Interviewer: The site has a glycine near the start of a helix, a residue with no side chain to grip. What surrounds it, and what are we starting with?

Designer: Charged and polar helix residues and a short, mostly nonpolar loop, on a response regulator transcription factor from Adlercreutzia. All structures and binding changes here are computed predictions, not lab measurements.

Interviewer: The target sequence is: MAAVAVIAIVTLLVLNKREIDERWGLAFLGKRATEEDERSRLAHRCAEVATRGRLTPREGEVLELLAEGKSLSGVASELIIAEGTAKAHTRHIYEKLGINTRQELLDLLMAES

The starting antibody Fv, numbered sequentially along each chain, is: VH: QVQLVQSGAEVKKPGSSVKVSCKASGGTLSNSLTSWVRQAPGQGLEWMGWIILAEDDTNYAQKFQGRVIITADESSNTAYMELNSLKSEDTAVYYCAKEGGGGGGGGGGGNEYGLAIWGQGTMVTVSS VL: DIVLTQTPLSLPVSLGDQASISCRSSQSVVDSDLGTYFHWYLQKPGQSPKLLIYKVSNRASGVPDRFSGSGSGTDFTLKISRVEAEDLGVYFCSQLDKDNRVTFGAGTKLELK

Computed backbone of the complex, before any changes:
Amino acid sequence: MAAVAVIAIVTLLVLNKREIDERWGLAFLGKRATEEDERSRLAHRCAEVATRGRLTPREGEVLELLAEGKSLSGVASELIIAEGTAKAHTRHIYEKLGINTRQELLDLLMAES
Amino acid sequence: QVQLVQSGAEVKKPGSSVKVSCKASGGTLSNSLTSWVRQAPGQGLEWMGWIILAEDDTNYAQKFQGRVIITADESSNTAYMELNSLKSEDTAVYYCAKEGGGGGGGGGGGNEYGLAIWGQGTMVTVSS
Amino acid sequence: DIVLTQTPLSLPVSLGDQASISCRSSQSVVDSDLGTYFHWYLQKPGQSPKLLIYKVSNRASGVPDRFSGSGSGTDFTLKISRVEAEDLGVYFCSQLDKDNRVTFGAGTKLELK
């Protein structure tokens, strides 16, 4: 009897703390956590798309950089590959995913599975 | 600086095959396009295909599809072009050419896109 | 396949002249998503081709500033402000399409009058 009541009180205090944190406390820090969560969510989405498209490991790396908004020259610089190679990888990604443009890639990444 | 050194001149009979090698030094072929381009005597440049060695990815010009095989060996840093069923009109200088950039010590010249580095050429003569 | 038409095919000059070489593509080589991969090469007698201008207007390493490239859409131009003896040879335009397939123009021979 008393142990059940104690568990109930502790549970209510935890739930209250979460509501308070969501409203006031962690709203300030939540913006930073939200940005980290979105970056993690994008990386996870890219991994899902890479798996379904049977992308090579290199193509998966290119996909992530394209999803982050890098240009082909930015992809090439980041991966230490030639720009023509980055373009070839991008074309193969598009072919494997059945798309033709970067906008279609971004739409695919934004859509639920 | 990256250099491409090709195998020596060859004389072939019609119907035979030729395999030309292209060895890179001072940088790697792995992270860039390596193209094969030929030039018949007194003629212009004709693209045959390319390979991205790290991905074993190839693309062939329509004219050569089915006759050309482009391969590469990462351990020897060498690309190869094999042309089958040779005809007299295949008499040409065959070049390998690498796009600029792609790491392996090539970072200093990394903004030169297009075929920045060319081999010396390999003369292939097809005659009976 | 994209066809590149160079004009003129032969360009006789005196040293110190200005020279202009035109290259026209059968369809636009501008890719708003991936960029414009239009290049110029110089082949001197008995030598391999050398990259001169990449991505329309960028000079390759060691190329003097008397060389300039321009153009868009289907029309591209290489200019030499003052021809020197070392500039003589055959100039080729080139492009990579969206599938990274390569074509060359037929060449323009820059030669002394």

Do G to S at heavy-chain position 100, G to L at heavy-chain 102 and L to P at light-chain 34 tighten or loosen the modelled complex?

Designer: They loosen it greatly, leaving no reliable pose. The CDR-H3 glycines originally skim the target's loop, and light-chain L34 rests against target L72 and K87. Added bulk or proline's rigidity could be responsible.

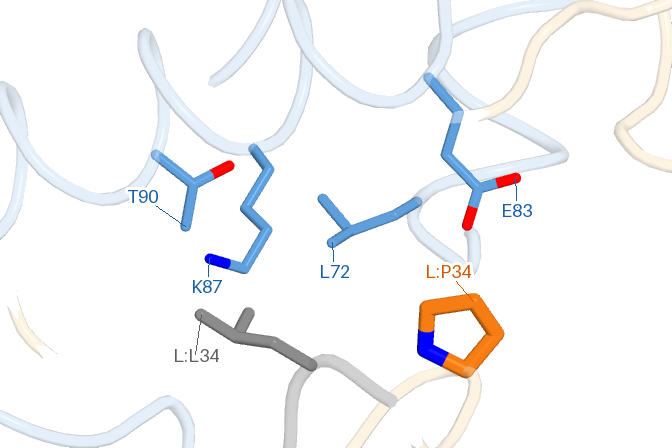
Light-chain L34P overlaid on the earlier pose near target L72, E83, K87 and T90, with old side chains gray, new ones orange and target residues blue. These views use one predicted model apiece and draw its polar contacts as dashes; the discussion ignores those that don't recur across predictions.

Interviewer: If we change E to T at heavy-chain position 99, do we lose affinity?

Designer: Yes, predicted affinity falls sharply. This CDR-H3 glutamate hydrogen-bonds to the backbone of target G84 and T85, and to the T85 side chain. A carboxylate suits the exposed amides at a helix's start. Threonine, shorter and neutral, probably cannot substitute, and no dependable pose emerges.

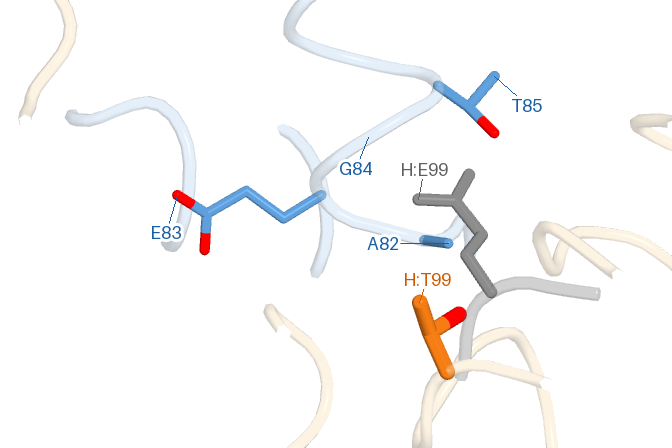
Heavy-chain E99T beside target A82, E83, G84 and T85.

Interviewer: Does L to T at heavy-chain position 33 make a better binder?

Designer: They're on par in the prediction, so leucine stays. This CDR-H1 position trades packing on target G84 for packing and a backbone hydrogen bond with T85, while heavy-chain N31 loses its bond to T85. The changes may cancel.

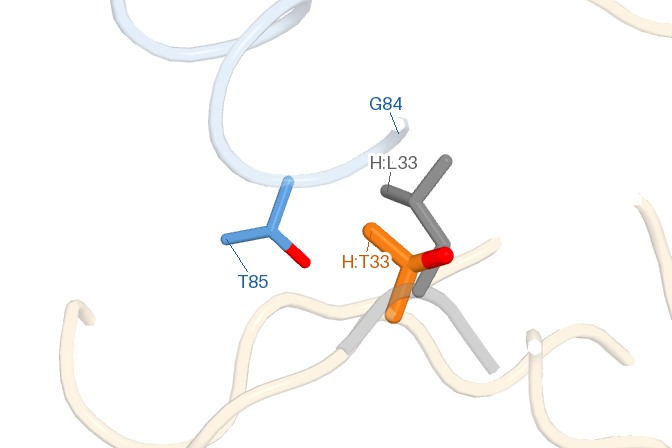
Heavy-chain L33T beside target G84 and T85.

Interviewer: Is the variant with Y to S at heavy-chain position 113 worse at binding?

Designer: No, it is predicted to be far better and becomes the working design. Both residues touch target E83, and light-chain K98 gains a backbone hydrogen bond to target R91. That hardly explains so large a gain; perhaps removing the ring lets the loops settle.

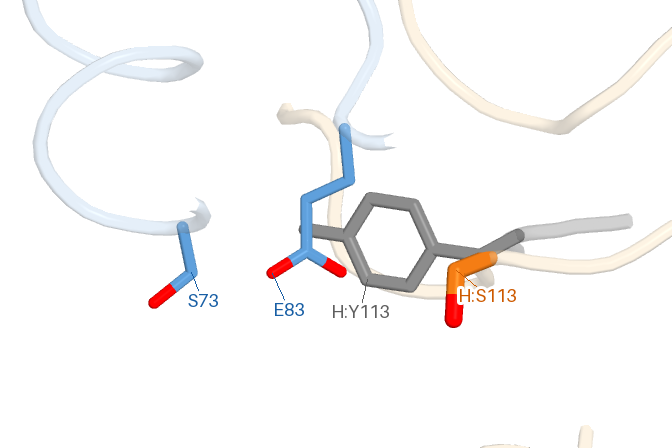
Heavy-chain Y113S near target S73 and E83.

Interviewer: What do heavy-chain N to Y at 31, G to L at 100 and S to H at 113 do to the modelled complex?

Designer: They loosen it. Tyrosine keeps asparagine's contacts, leucine only grazes target A82, and histidine reaches beyond target E83 to G84. Heavy-chain E99 loses its G84 packing and its bond to the T85 backbone, suggesting crowding.

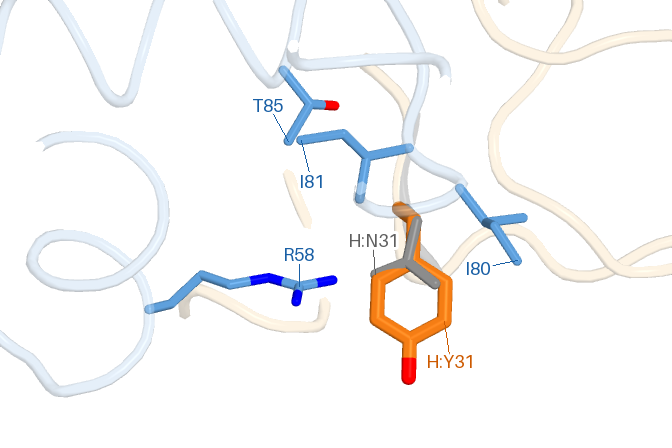
Heavy-chain N31Y near target R58, I80, I81 and T85.

Interviewer: Do we lose affinity with E to D at heavy-chain 99, plus light-chain D to I at 33 and K to R at 98?

Designer: Yes, a great deal in the model. The shorter acid holds only the target G84 backbone. Isoleucine gives up a salt bridge with target R102 and hydrogen bonds to R102 and Y94, and arginine puts positive charge beside target R91. Each could contribute.

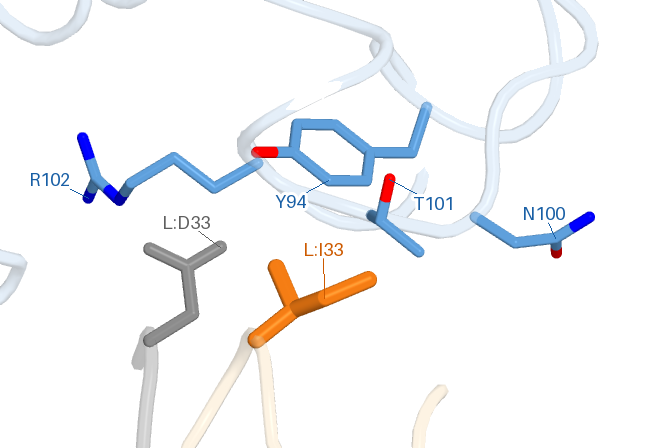
Light-chain D33I among target Y94, N100, T101 and R102.

Interviewer: Is binding better with heavy-chain E to Q at 55 and E to D at 99, plus D to S at light-chain 99?

Designer: No, it is predicted to be poorer. Glutamine adds hydrogen bonds to target T56 and H89, but serine makes no lasting contact. Aspartate holds target T85 and loses G84, so it again seems too short to span both.

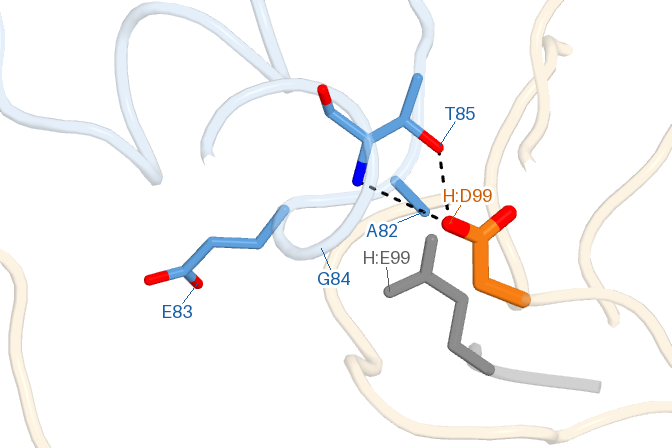
Heavy-chain E99D beside target A82, E83, G84 and T85.

Interviewer: Is a variant with heavy-chain E to A at 99 and S to H at 113, plus D to Y at light-chain 97, worse?

Designer: Yes, far worse in the model, with no trustworthy pose. Alanine cannot replace glutamate's hydrogen bonds, a likely cause. But the other mutations add rings where serine touches target E83 and aspartate makes a backbone bond with target K87.

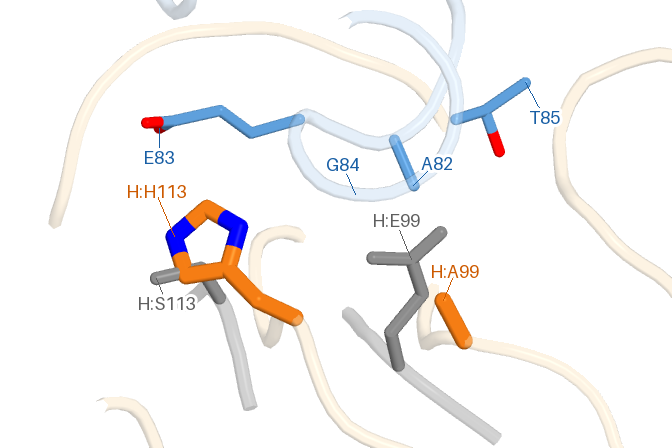
Heavy-chain E99A and S113H near target A82, E83, G84 and T85.

Interviewer: Does S to H at heavy-chain position 32 tighten or loosen the modelled complex?

Designer: It loosens it. Histidine presses on target A82, which serine only brushes, and neighbouring heavy-chain N31 loses its backbone hydrogen bond to A82. The ring probably pushes CDR-H1 out of register.

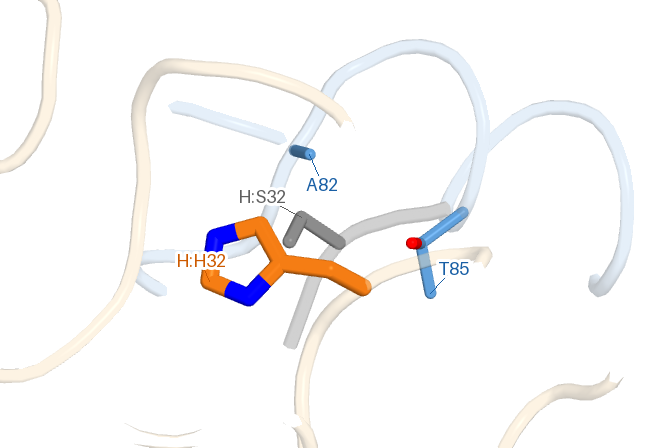
Heavy-chain S32H beside target A82 and T85.

Interviewer: Do heavy-chain N to Y at 31 and E to D at 55, with L to D at light-chain 96, cost affinity?

Designer: No, predicted affinity rises, and all three enter the working design. Tyrosine preserves the packing on target I81 and the backbone bonds to A82 and T85. Heavy-chain D55 hydrogen-bonds to target H89, which glutamate merely touches, while light-chain D96 largely lets go of target K87. The new bond may help, but no mutation is isolated.

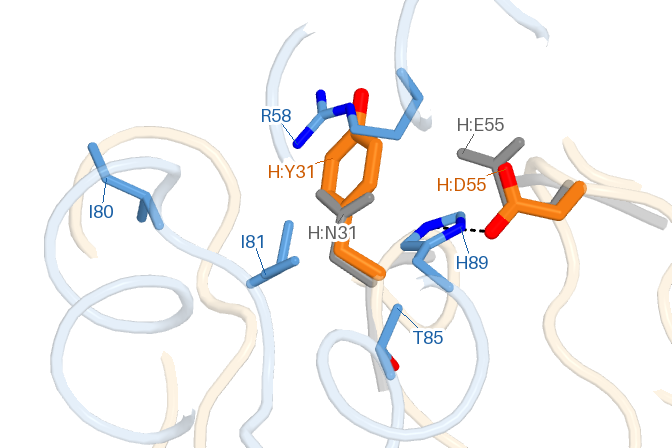
Heavy-chain N31Y and E55D near target R58, I80, I81, T85 and H89.

Interviewer: Do heavy-chain D to G at 57, G to L at 102 and G to F at 104 give a better binder?

Designer: No, a much poorer one in the prediction. Glycine drops aspartate's hydrogen bond and packing with target H92. Leucine reaches target I80, but phenylalanine finds no stable partner, so the extra hydrophobic bulk apparently offers little compensation.

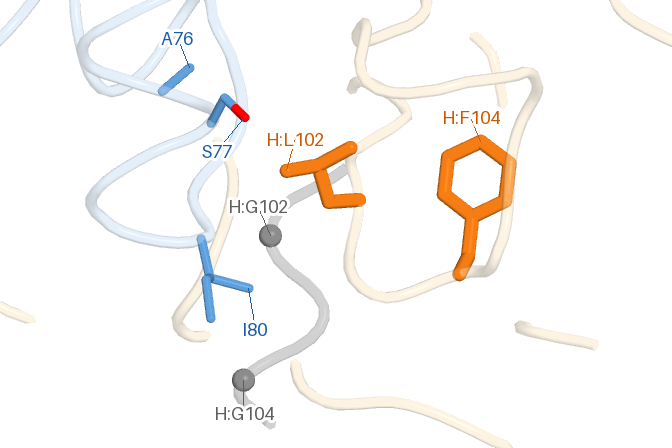
Heavy-chain G102L and G104F near target A76, S77 and I80, with the old binder overlaid on the new pose.

Interviewer: Is binding worse with heavy-chain G to V at 102 and S to R at 113, plus D to Y at light-chain 99?

Designer: Yes, it is predicted to be worse. Valine gains packing on target I80 and I81, and arginine a salt bridge with target E83. However, tyrosine forfeits the salt bridge with target R91, and heavy-chain E99 loses a bond to target T85. Those losses may outweigh the gains.

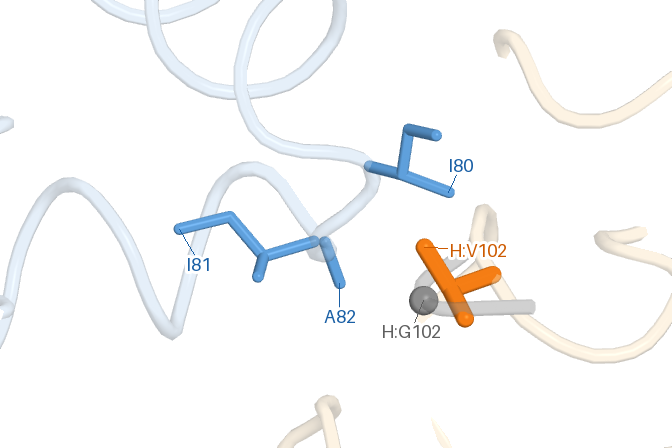
Heavy-chain G102V beside target I80, I81 and A82.

Interviewer: How does the modelled complex respond to light-chain Y to S at 37, K to W at 98 and N to D at 100?

Designer: It loosens markedly. Serine bonds to target K87 but loses tyrosine's packing and its hydrogen bond to target E83. Aspartate loses asparagine's bonds to target G84 and K87. Tryptophan removes a positive charge near target R91, so I suspect the other two.

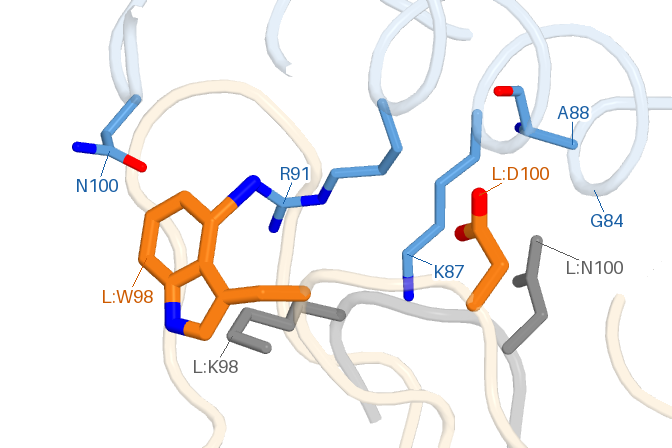
Light-chain N100D and K98W near target G84, K87, A88, R91 and N100.

Interviewer: Do we lose affinity with W to M at heavy-chain 50, plus light-chain D to W at 33 and K to Y at 98?

Designer: Yes, predicted affinity drops steeply. Methionine loses a faint contact with target A88, and tyrosine only skims target K87 and R91. The new tryptophan lies against target L66 and R102 but cannot form aspartate's salt bridge with R102, plausibly the main cost.

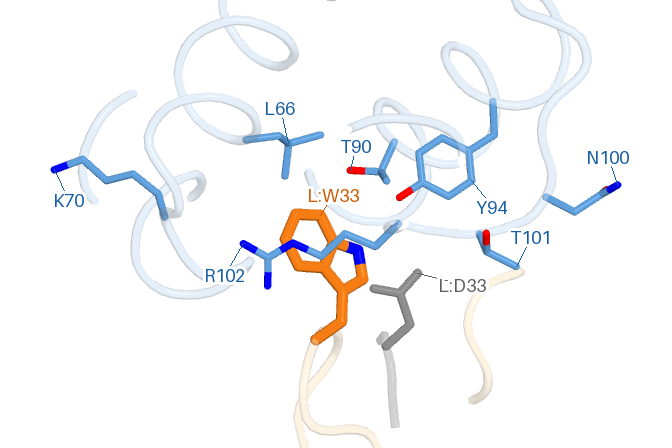
Light-chain D33W among target L66, K70, T90, Y94, N100, T101 and R102.

Interviewer: Does G to S at heavy-chain position 101 make a better binder?

Designer: No, a poorer one in the model. Only a marginal contact with target A82 disappears, which explains little. CDR-H3 may need glycine's flexibility here.

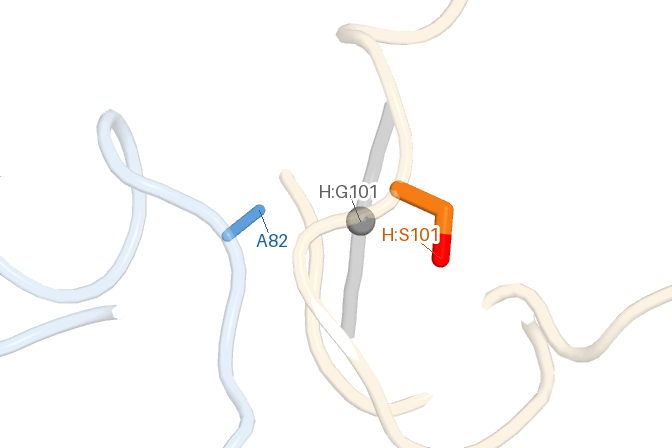
Heavy-chain G101S near target A82.

Interviewer: Is the variant with L to I at heavy-chain 53, plus light-chain D to L at 96 and K to W at 98, worse?

Designer: No, it is predicted to be better and becomes the working design. Neither residue at heavy-chain 53 holds the target. The restored leucine packs against target K87, and tryptophan, though hardly touching, removes the like charge beside target R91. Either may help, even as heavy-chain E99 loses its bonds to target T85.

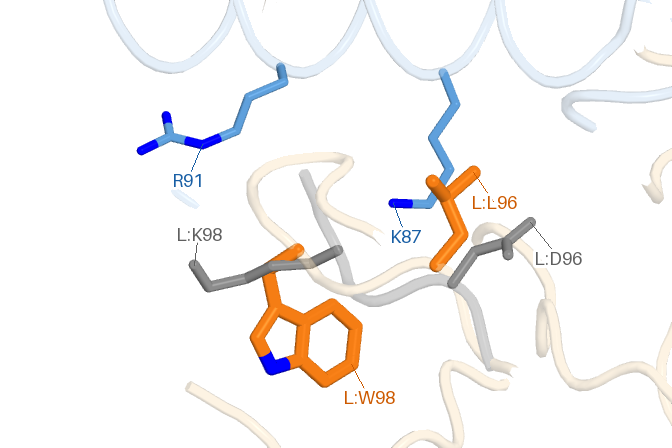
Light-chain K98W and D96L beside target K87 and R91.

Interviewer: Do heavy-chain E to L at 99 and G to S at 102, with D to S at light-chain 99, tighten or loosen the modelled complex?

Designer: They loosen it severely, and no credible pose remains. The glycine only brushes the target, but the two acids supply the bond to target G84 and the salt bridge with target R91. Losing them is the likelier explanation.

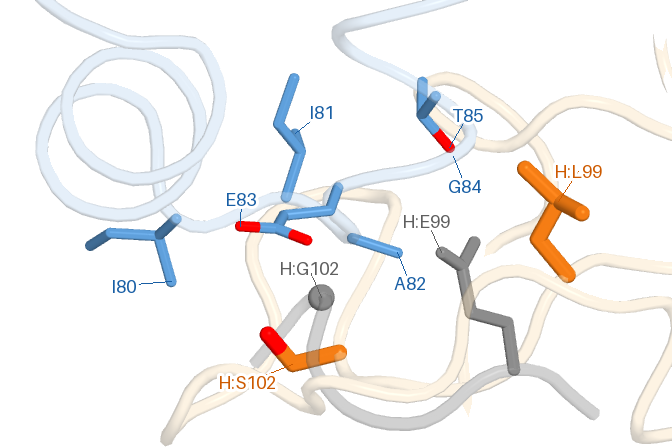
Heavy-chain E99L and G102S near target I80, I81, A82, E83, G84 and T85.

Interviewer: Which design is best overall?

Designer: The working design, with heavy-chain N31Y, L53I, E55D and Y113S and light-chain K98W. It has a confidently modelled interface and is predicted to bind far better than the start: VH: QVQLVQSGAEVKKPGSSVKVSCKASGGTLSYSLTSWVRQAPGQGLEWMGWIIIADDDTNYAQKFQGRVIITADESSNTAYMELNSLKSEDTAVYYCAKEGGGGGGGGGGGNESGLAIWGQGTMVTVSS VL: DIVLTQTPLSLPVSLGDQASISCRSSQSVVDSDLGTYFHWYLQKPGQSPKLLIYKVSNRASGVPDRFSGSGSGTDFTLKISRVEAEDLGVYFCSQLDWDNRVTFGAGTKLELK

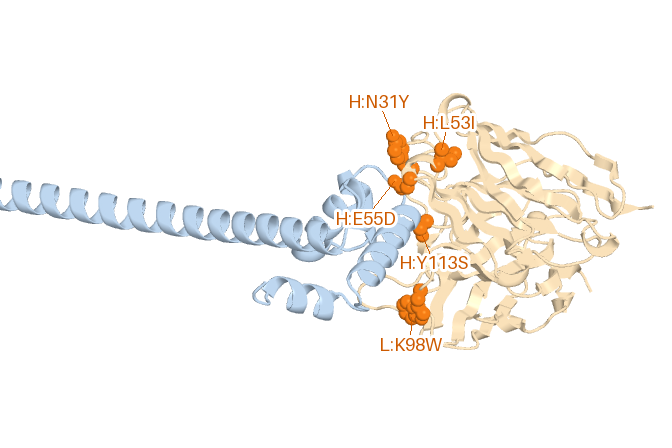
The final complex, with the target pale blue, the binder pale orange and side chains that differ from the start as orange spheres.

Interviewer: What does this target want from a binder?

Designer: The predictions favor glutamate at heavy-chain 99, reaching the target G84 backbone; every variant replacing it fares worse. They also favor small serine at heavy-chain 113 and 32, and glycine at heavy-chain 101.

Mostly on evidence from combined mutations, they favor aspartates at light-chain 33 and 99 facing target R102 and R91, and at heavy-chain 55 and 57 facing target H89 and H92. Around target E83 and K87, they favor light-chain Y37 and N100 for hydrogen bonds and L96 for packing, with light-chain K55 pairing with E83.

They disfavor positive charge near target R91, bulk in the CDR-H3 glycine run, and trading established polar contacts for hydrophobic ones.